# Designing a minibinder against Actin-binding Rho-activating protein

An arginine projected from a helix in the middle of this site, offering both a positive tip for pairing with acids and a long hydrocarbon stem to lean against. It belonged to the target, the *Caenorhabditis* Actin-binding Rho-activating protein (possibly just one domain of it).

Target sequence: MSVMCAPSKDSSEYGRPKPGTLTEMRAKKAAAHVAREMLTLCEVVEDYGKREGEDGPIRITFGRLFGIYVNISDKVVGTLLRARKHKMVDFEGEMLFQKRDDHVIITLLLEGAELKTAIREHAAANPKD

Starting minibinder, 89 residues: QDVFDELDEDLKLYVNAGKDFAEKILGKSVELDITLEYDGNDAILDADMSIDGVKVGSFQIFADLDDPDKPTILINFFKNGNFIIARLQ

In silico complex, binder last:
């Protein structure tokens, strides 16, 4: 069994799996599904959100987005947290809970031509998806 | 099950913690269907939960491979057609 601590925590390579390990192989296999979920989230927010003023950002409440996502995925909060880490959306708070946080504003950061470009680049990199 | 057996010991502990918490809330044993994905240095584990073949919810484990001792566990329940979101600390 590979030990997650086997990567040297004290070295400049900490956080990268060592070449030839099972952990390295798993790390290299797997970004496409996560990226697709985040890009879909951005498209949903662009489609269902409202632009603030003429030139402001597109925004939607978490409560509305959660309701839309009932028919899409039960992982909307995980996707939101990941997308914020990637600077695709922004919102306040460490976590989002249904009901308690329904009022929280989700602000779209990746939209329009930049979003379309990201979608095309992802599709080109993953053609059978 | 096969994915579970190949998990690092830390991830196995976190999956079991998520399962135990969900079973405590639901009052019934659940079966898990596990997938593991990566986003850069983060491991993302999804576990779909079912009882008698019917999905009742899911949980996700986000583990930073640079700091694996502090994962985030997010639990989503289907209950009466609504999702209930919980986080374990």
């Amino acid at each position: 069994m590979s030990v997650m601590c086997a990567p040297s925590k004290d070295s400049s390579e900490y956080g990268r799996p060592k070449p030839g390990t099972l952990t390295e192989m798993r790390a290299k296999k797997a970004a496409a599904h996560v990226a697709r979920e985040m890009l879909t989230l951005c498209e949903v927010v662009e489609d269902y959100g409202k632009r603030e003023g003429e030139d402001g950002p597109i925004r939607i409440t978490f409560g509305r987005l959660f309701g839309i996502y009932v028919n899409i995925s039960d992982k909307v909060v995980g996707t939101l947290l990941r997308a914020r880490k990637h600077k695709m959306v922004d919102f306040e708070g460490e976590m989002l809970f249904q009901k308690r946080d329904d009022h929280v504003i989700i602000t779209l950061l990746l939209e329009g031509a930049e979003l379309k470009t990201a979608i095309r680049e992802h599709a080109a990199a993953n053609p059978k998806d | 099950q096969d994915v579970f057996d190949e998990l690092d010991e830390d991830l196995k502990l976190y999956v079991n913690a998520g399962k135990d918490f969900a079973e405590k809330i639901l009052g019934k044993s659940v079966e898990l269907d596990i997938t593991l994905e990566y986003d850069g240095n983060d491991a993302i584990l999804d576990a779909d939960m079912s009882i008698d073949g019917v999905k009742v919810g899911s949980f996700q484990i986000f583990a930073d491979l640079d700091d694996p001792d502090k994962p985030t566990i997010l639990i989503n329940f289907f209950k009466n057609g609504n999702f209930i979101i919980a986080r374990l600390q």

All structures and outcomes here are unverified predictions, computed rather than measured. Every swap was made in the binder, on the running best of the moment.

## The first strand and the charged centre

Benchmarked against the starting design, the Glu37 to Phe variant ranked higher for predicted binding and became the running best. On the binder's first strand, the glutamate had rested against the target's His33 and Val34. The ring instead spread across Ala27, Ala30, Ala31 and Val34. Small alanines leave a flat, nonpolar helix face, which probably suited an aromatic ring better than a charge.

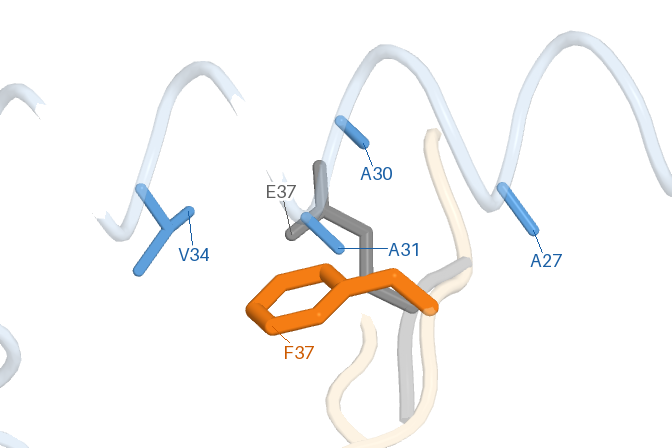
Glu37 to Phe by target Ala27, Ala30, Ala31 and Val34, with the old side chain gray, the new one orange and target residues blue. Each close-up shows one of several predicted models, with close polar atoms joined by dashes; the text counts only contacts that most of the models share.

The Gln60 to Glu variant was dropped, with weaker predicted binding. This third-strand position stayed against the target's Lys75 and gained a salt bridge to Arg82, the central arginine. However, the binder's Asp39 lost its own bridge to Arg82, so the new acid may simply have displaced an established partner.

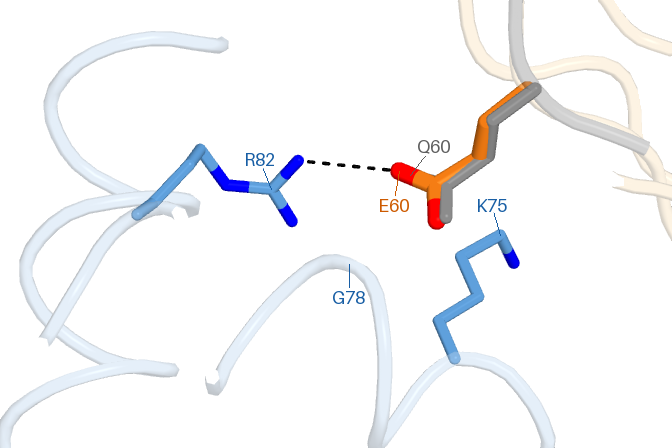
Gln60 to Glu, with target Lys75, Gly78 and Arg82.

Grafting Lys55 to Leu, Leu65 to Asn, Gly81 to Ala and Phe83 to Leu onto the running best greatly loosened its predicted grip. The binder shifted, position 55 lost its salt bridge to the target's Asp74, and position 83 left Phe66 and Asp74. The two loop positions gave up only faint contacts. No single swap could be blamed.

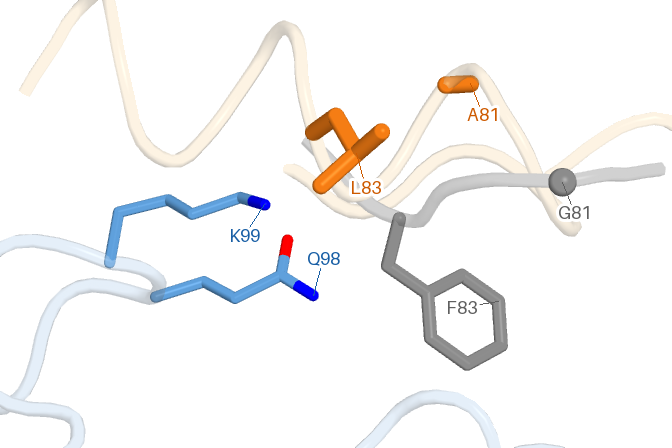
Phe83 to Leu and Gly81 to Ala, with target Gln98 and Lys99.

Compared with the running best, the Ser58 to Asn variant ranked lower for predicted binding. Serine, on the third strand, had hydrogen-bonded to the target's Asp74. Asparagine kept that bond, touched Lys75 and reached the Asp74 backbone, but the binder's Asn76 lost its bond to that backbone, and its Arg87 parted from target Glu94. The larger side chain perhaps crowded an existing network.

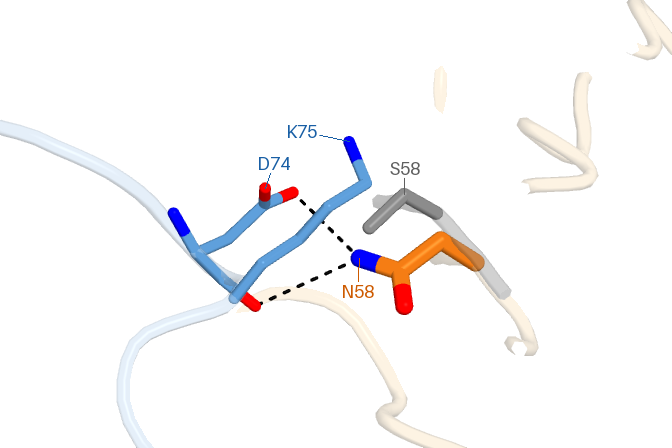
Ser58 to Asn, with target Asp74 and Lys75.

The variant combining Phe37 to Leu, Asn41 to Gln, Leu65 to Gln and Ile85 to Met was discarded, its predicted binding far worse. It could not be placed reliably on the target. The ring over the alanines was gone, as was the isoleucine against target Val77 and Phe97, and either loss might have mattered.

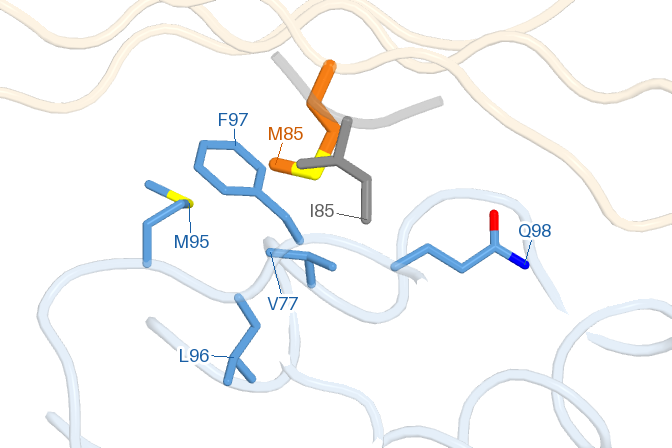
Ile85 to Met, with target Val77, Met95 and Phe97.

Introducing Asp42 to Thr loosened the modelled grip. The second-strand aspartate had formed salt bridges with the target's Arg82 and Lys85, whereas threonine managed only a hydrogen bond to Lys85. This basic patch appeared to need a full negative charge.

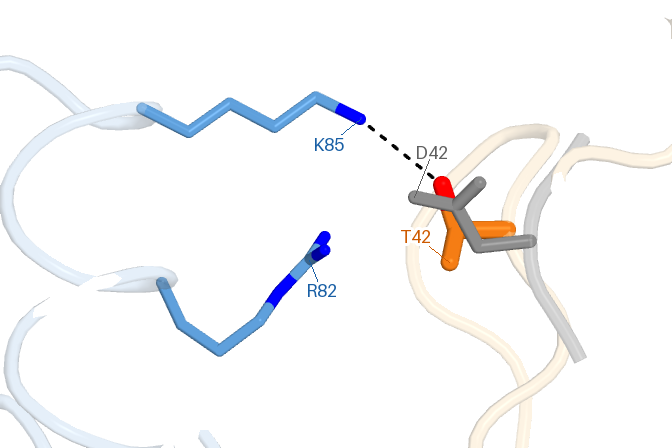
Asp42 to Thr, with target Arg82 and Lys85.

Set against the running best, the variant with Asp39 to Ser, Lys55 to Ala, Gly81 to Lys and Ile85 to Val ranked far lower for predicted binding. No trustworthy complex emerged. The swaps removed the charged partners that positions 39 and 55 had offered the target's Arg82 and Asp74, a plausible cause, though none was isolated.

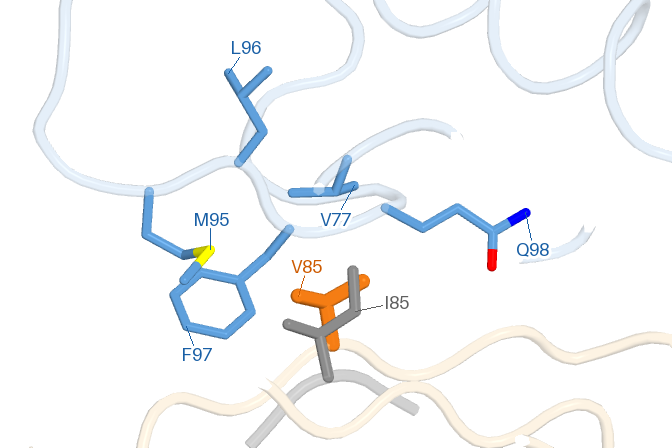
Ile85 to Val, with target Val77, Met95 and Phe97.

## The rim of the interface

The Thr35 to Asp variant brought neither gain nor loss in predicted binding, and was not kept. The first-strand threonine had touched the target's Ala30, while the aspartate found no lasting partner. That small contact seemed dispensable.

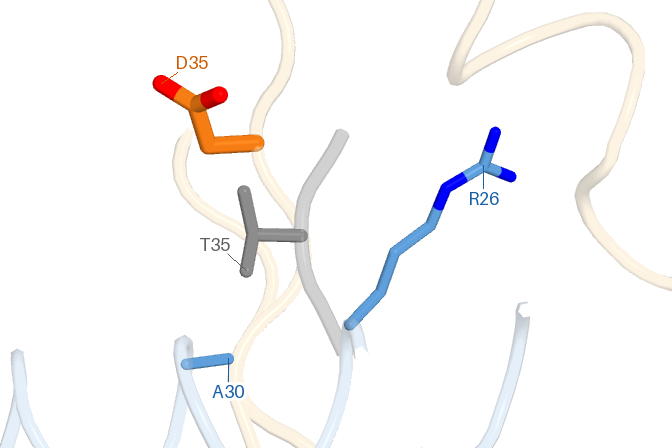
Thr35 to Asp, with target Arg26 and Ala30.

Grafting Leu36 to Ala onto the running best left its predicted grip essentially unchanged. Leucine had only grazed the target's Ala27, and alanine grazed Ala27 and Ala30. Neighbours along a strand point opposite ways, so this side chain probably faced away from the surface that Phe37 covered.

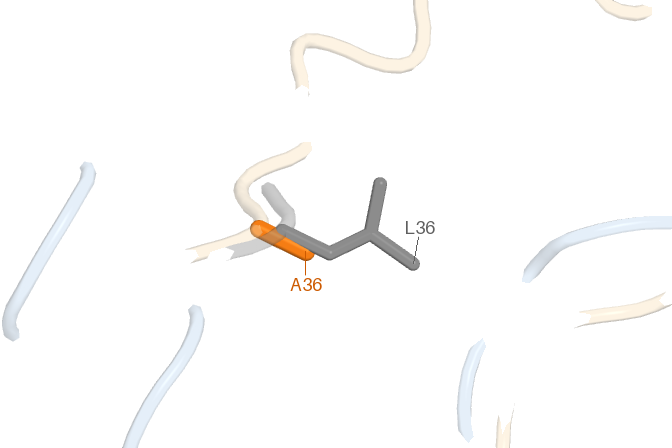
Leu36 to Ala, with no target residue close enough to be drawn.

Benchmarked against the running best, the Asp10 to Ser variant ranked about equally for predicted binding. This helical position lost a slight touch on the target's Tyr14, which apparently contributed little.

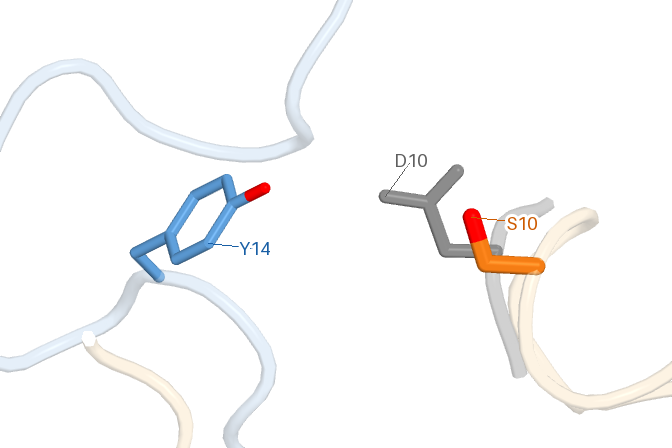
Asp10 to Ser, with target Tyr14.

## The fifth strand and a peripheral loop

The variant with Glu9 to Asp, Gln60 to Glu, Lys79 to Gln and Ile85 to Thr was dropped, as it was expected to bind worse. Positions 9 and 79 had no stable target contact before or after. The binder shifted, its Glu60 again took the target's Arg82 from Asp39, and the smaller, more polar Thr85 only brushed target Val77 and Phe97. Since Glu60 had hurt on its own, threonine's share was unclear.

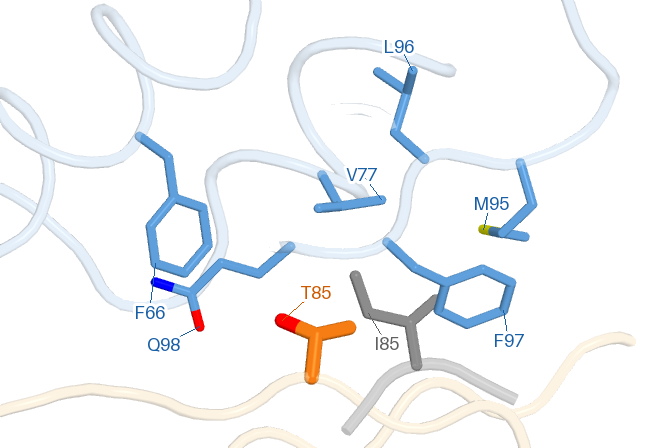
Ile85 to Thr, with target Phe66, Val77 and Phe97.

Putting Asp66 to Ser into the running best sharply weakened its predicted grip, leaving no dependable placement. This binder loop residue had merely skimmed the target's Lys9, so the contacts did not explain the result. Aspartates often stabilize turns, but such a role here was only a guess.

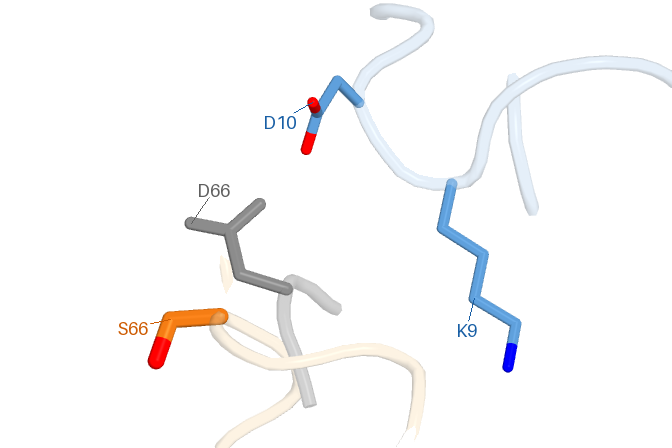
Asp66 to Ser, with target Lys9 and Asp10.

Compared with the running best, the variant with Thr35 to Asp, Ala47 to Ser, Phe83 to Leu and Arg87 to Pro ranked far higher for predicted binding, and all four swaps were carried forward. The binder settled into a new position. Its Asp35 kept threonine's contact with the target's Ala30 and formed a salt bridge to Arg26, which binder Asp33 now also reached. Position 47 remained without a partner.

On the fifth strand, Leu83 retained the contacts with target Phe66 and Asp74 and added Val70. Pro87 traded arginine's salt bridge with target Glu94 for nonpolar contact with Met95 and Phe97. Asp35 alone had been neutral and Leu83 had appeared in a much poorer variant, so the gain could be credited only to the combination.

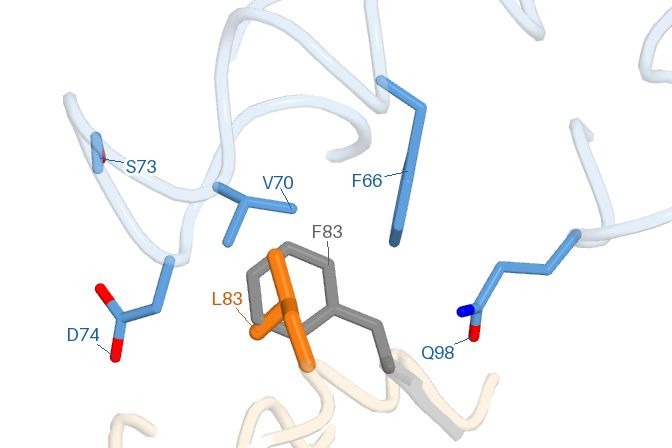
Phe83 to Leu, with target Phe66, Val70, Asp74 and Gln98.

The variant with Ser29 to Lys, Asp35 to Thr, Gln60 to Glu and Leu83 to Phe was rejected, with far weaker predicted binding. The binder moved, its positions 33 and 35 lost their bridges to the target's Arg26, and Phe83 failed to hold the Phe66 and Val70 patch. Glu60 touched Lys75 without forming a salt bridge, and position 29 stayed out of contact. Undoing two recent swaps may have disturbed the new fit, though Glu60 was also a suspect.

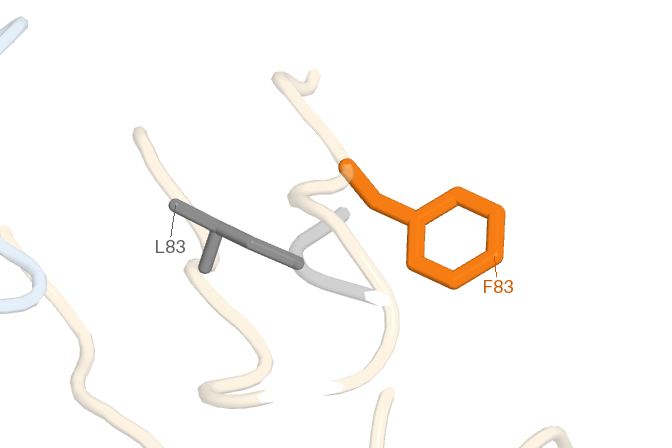
Leu83 to Phe, with no target residue close enough to be drawn.

Grafting Ala43 to Val, Ile44 to Val, Lys55 to Gln and Ile85 to Met onto the running best loosened its predicted grip. As the binder shifted, Val43 lost a faint touch on the target's Tyr14, Val44 drew back from Arg82, and Gln55 could not keep the salt bridge to Asp74. Met85 held target Val77 but lost Phe66 and the backbone hydrogen bond to Gln98. These losses may have added up.

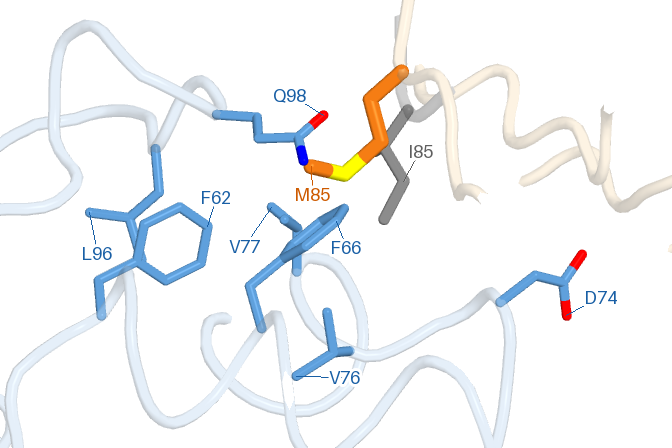
Ile85 to Met, with target Phe66, Asp74, Val77 and Gln98.

Benchmarked against the running best, the Pro87 to His variant ranked about equally for predicted binding, so proline stayed. Both rings lay against the target's Met95 and Phe97, suggesting that covering this surface did not require proline's rigidity.

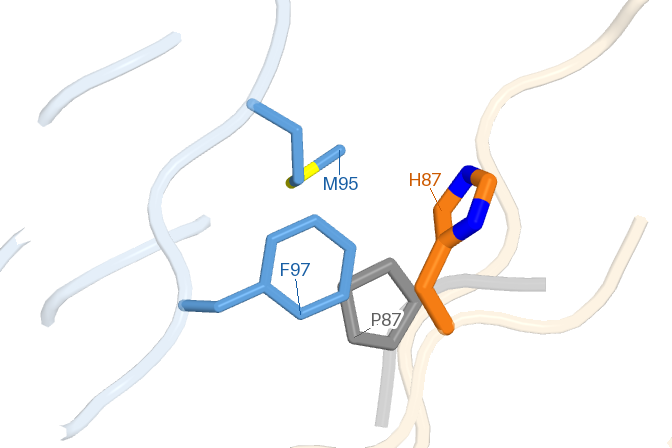
Pro87 to His, with target Met95 and Phe97.

## The alanine face and the basic patch

The variant with Ile34 to Val, Phe37 to Arg, Asp42 to Glu and Phe62 to Met was discarded, as it was expected to bind far worse. No reliable arrangement was found. It put a charge where a ring had covered the target's alanines, lengthened the acid facing Arg82 and Lys85, and removed another ring from Gly78, Leu81 and Arg82. Any of these could have been responsible.

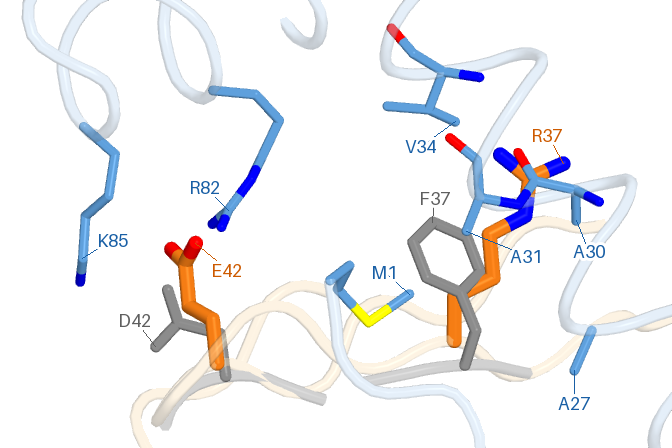
Phe37 to Arg and Asp42 to Glu, with target Ala30, Val34, Arg82 and Lys85.

Introducing Asp8 to Trp, Asp42 to Glu, Ile85 to Leu and Pro87 to Asn greatly loosened the modelled grip, again without a credible complex. A bulky ring replaced the loop aspartate beside the target's Glu13 and Tyr14, and both fifth-strand swaps altered residues on nonpolar target surface. Glu42 recurred here, but it was never tested alone.

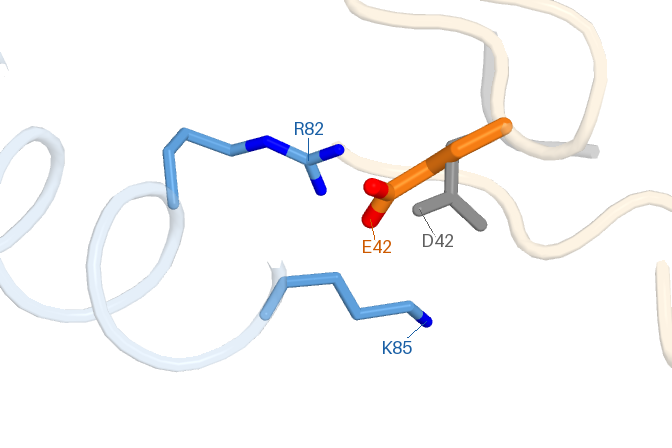
Asp42 to Glu, with target Arg82 and Lys85.

## What the target wants from a binder

The overall best design carried Thr35 to Asp, Glu37 to Phe, Ala47 to Ser, Phe83 to Leu and Arg87 to Pro. Its predicted binding ranked far above the start, with a confidently modelled interface.

Final sequence: QDVFDELDEDLKLYVNAGKDFAEKILGKSVELDIDLFYDGNDAILDSDMSIDGVKVGSFQIFADLDDPDKPTILINFFKNGNLIIAPLQ

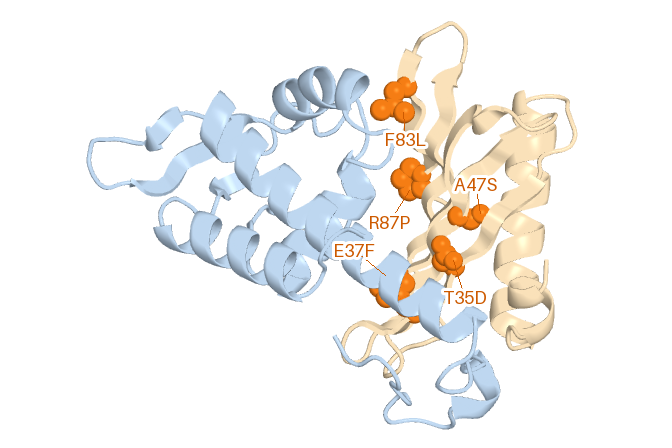
The final complex, with the target pale blue, the binder pale orange and side chains that differ from the start as orange spheres.

The predictions most clearly favored an aromatic ring at binder position 37, over the target's alanine face, and aspartate at 42, facing Arg82 and Lys85. Around them, the best design kept Asp39, Ile44 and Phe62 at target Arg82, and Lys55 and a small Ser58 at target Asp74.

With support mostly from combined swaps, the predictions also favored binder acids at 33 and 35 for target Arg26, and nonpolar Leu83 and Ile85 over target Phe66, Val70 and Val77. Either proline or histidine served at 87, against target Met95 and Phe97. Binder positions 10 and 36 tolerated smaller residues.

They argued against glutamate at binder position 60, asparagine at 58, threonine at 42 and serine at 66. Above all, they favored new contacts that did not simply take a target residue from an existing partner.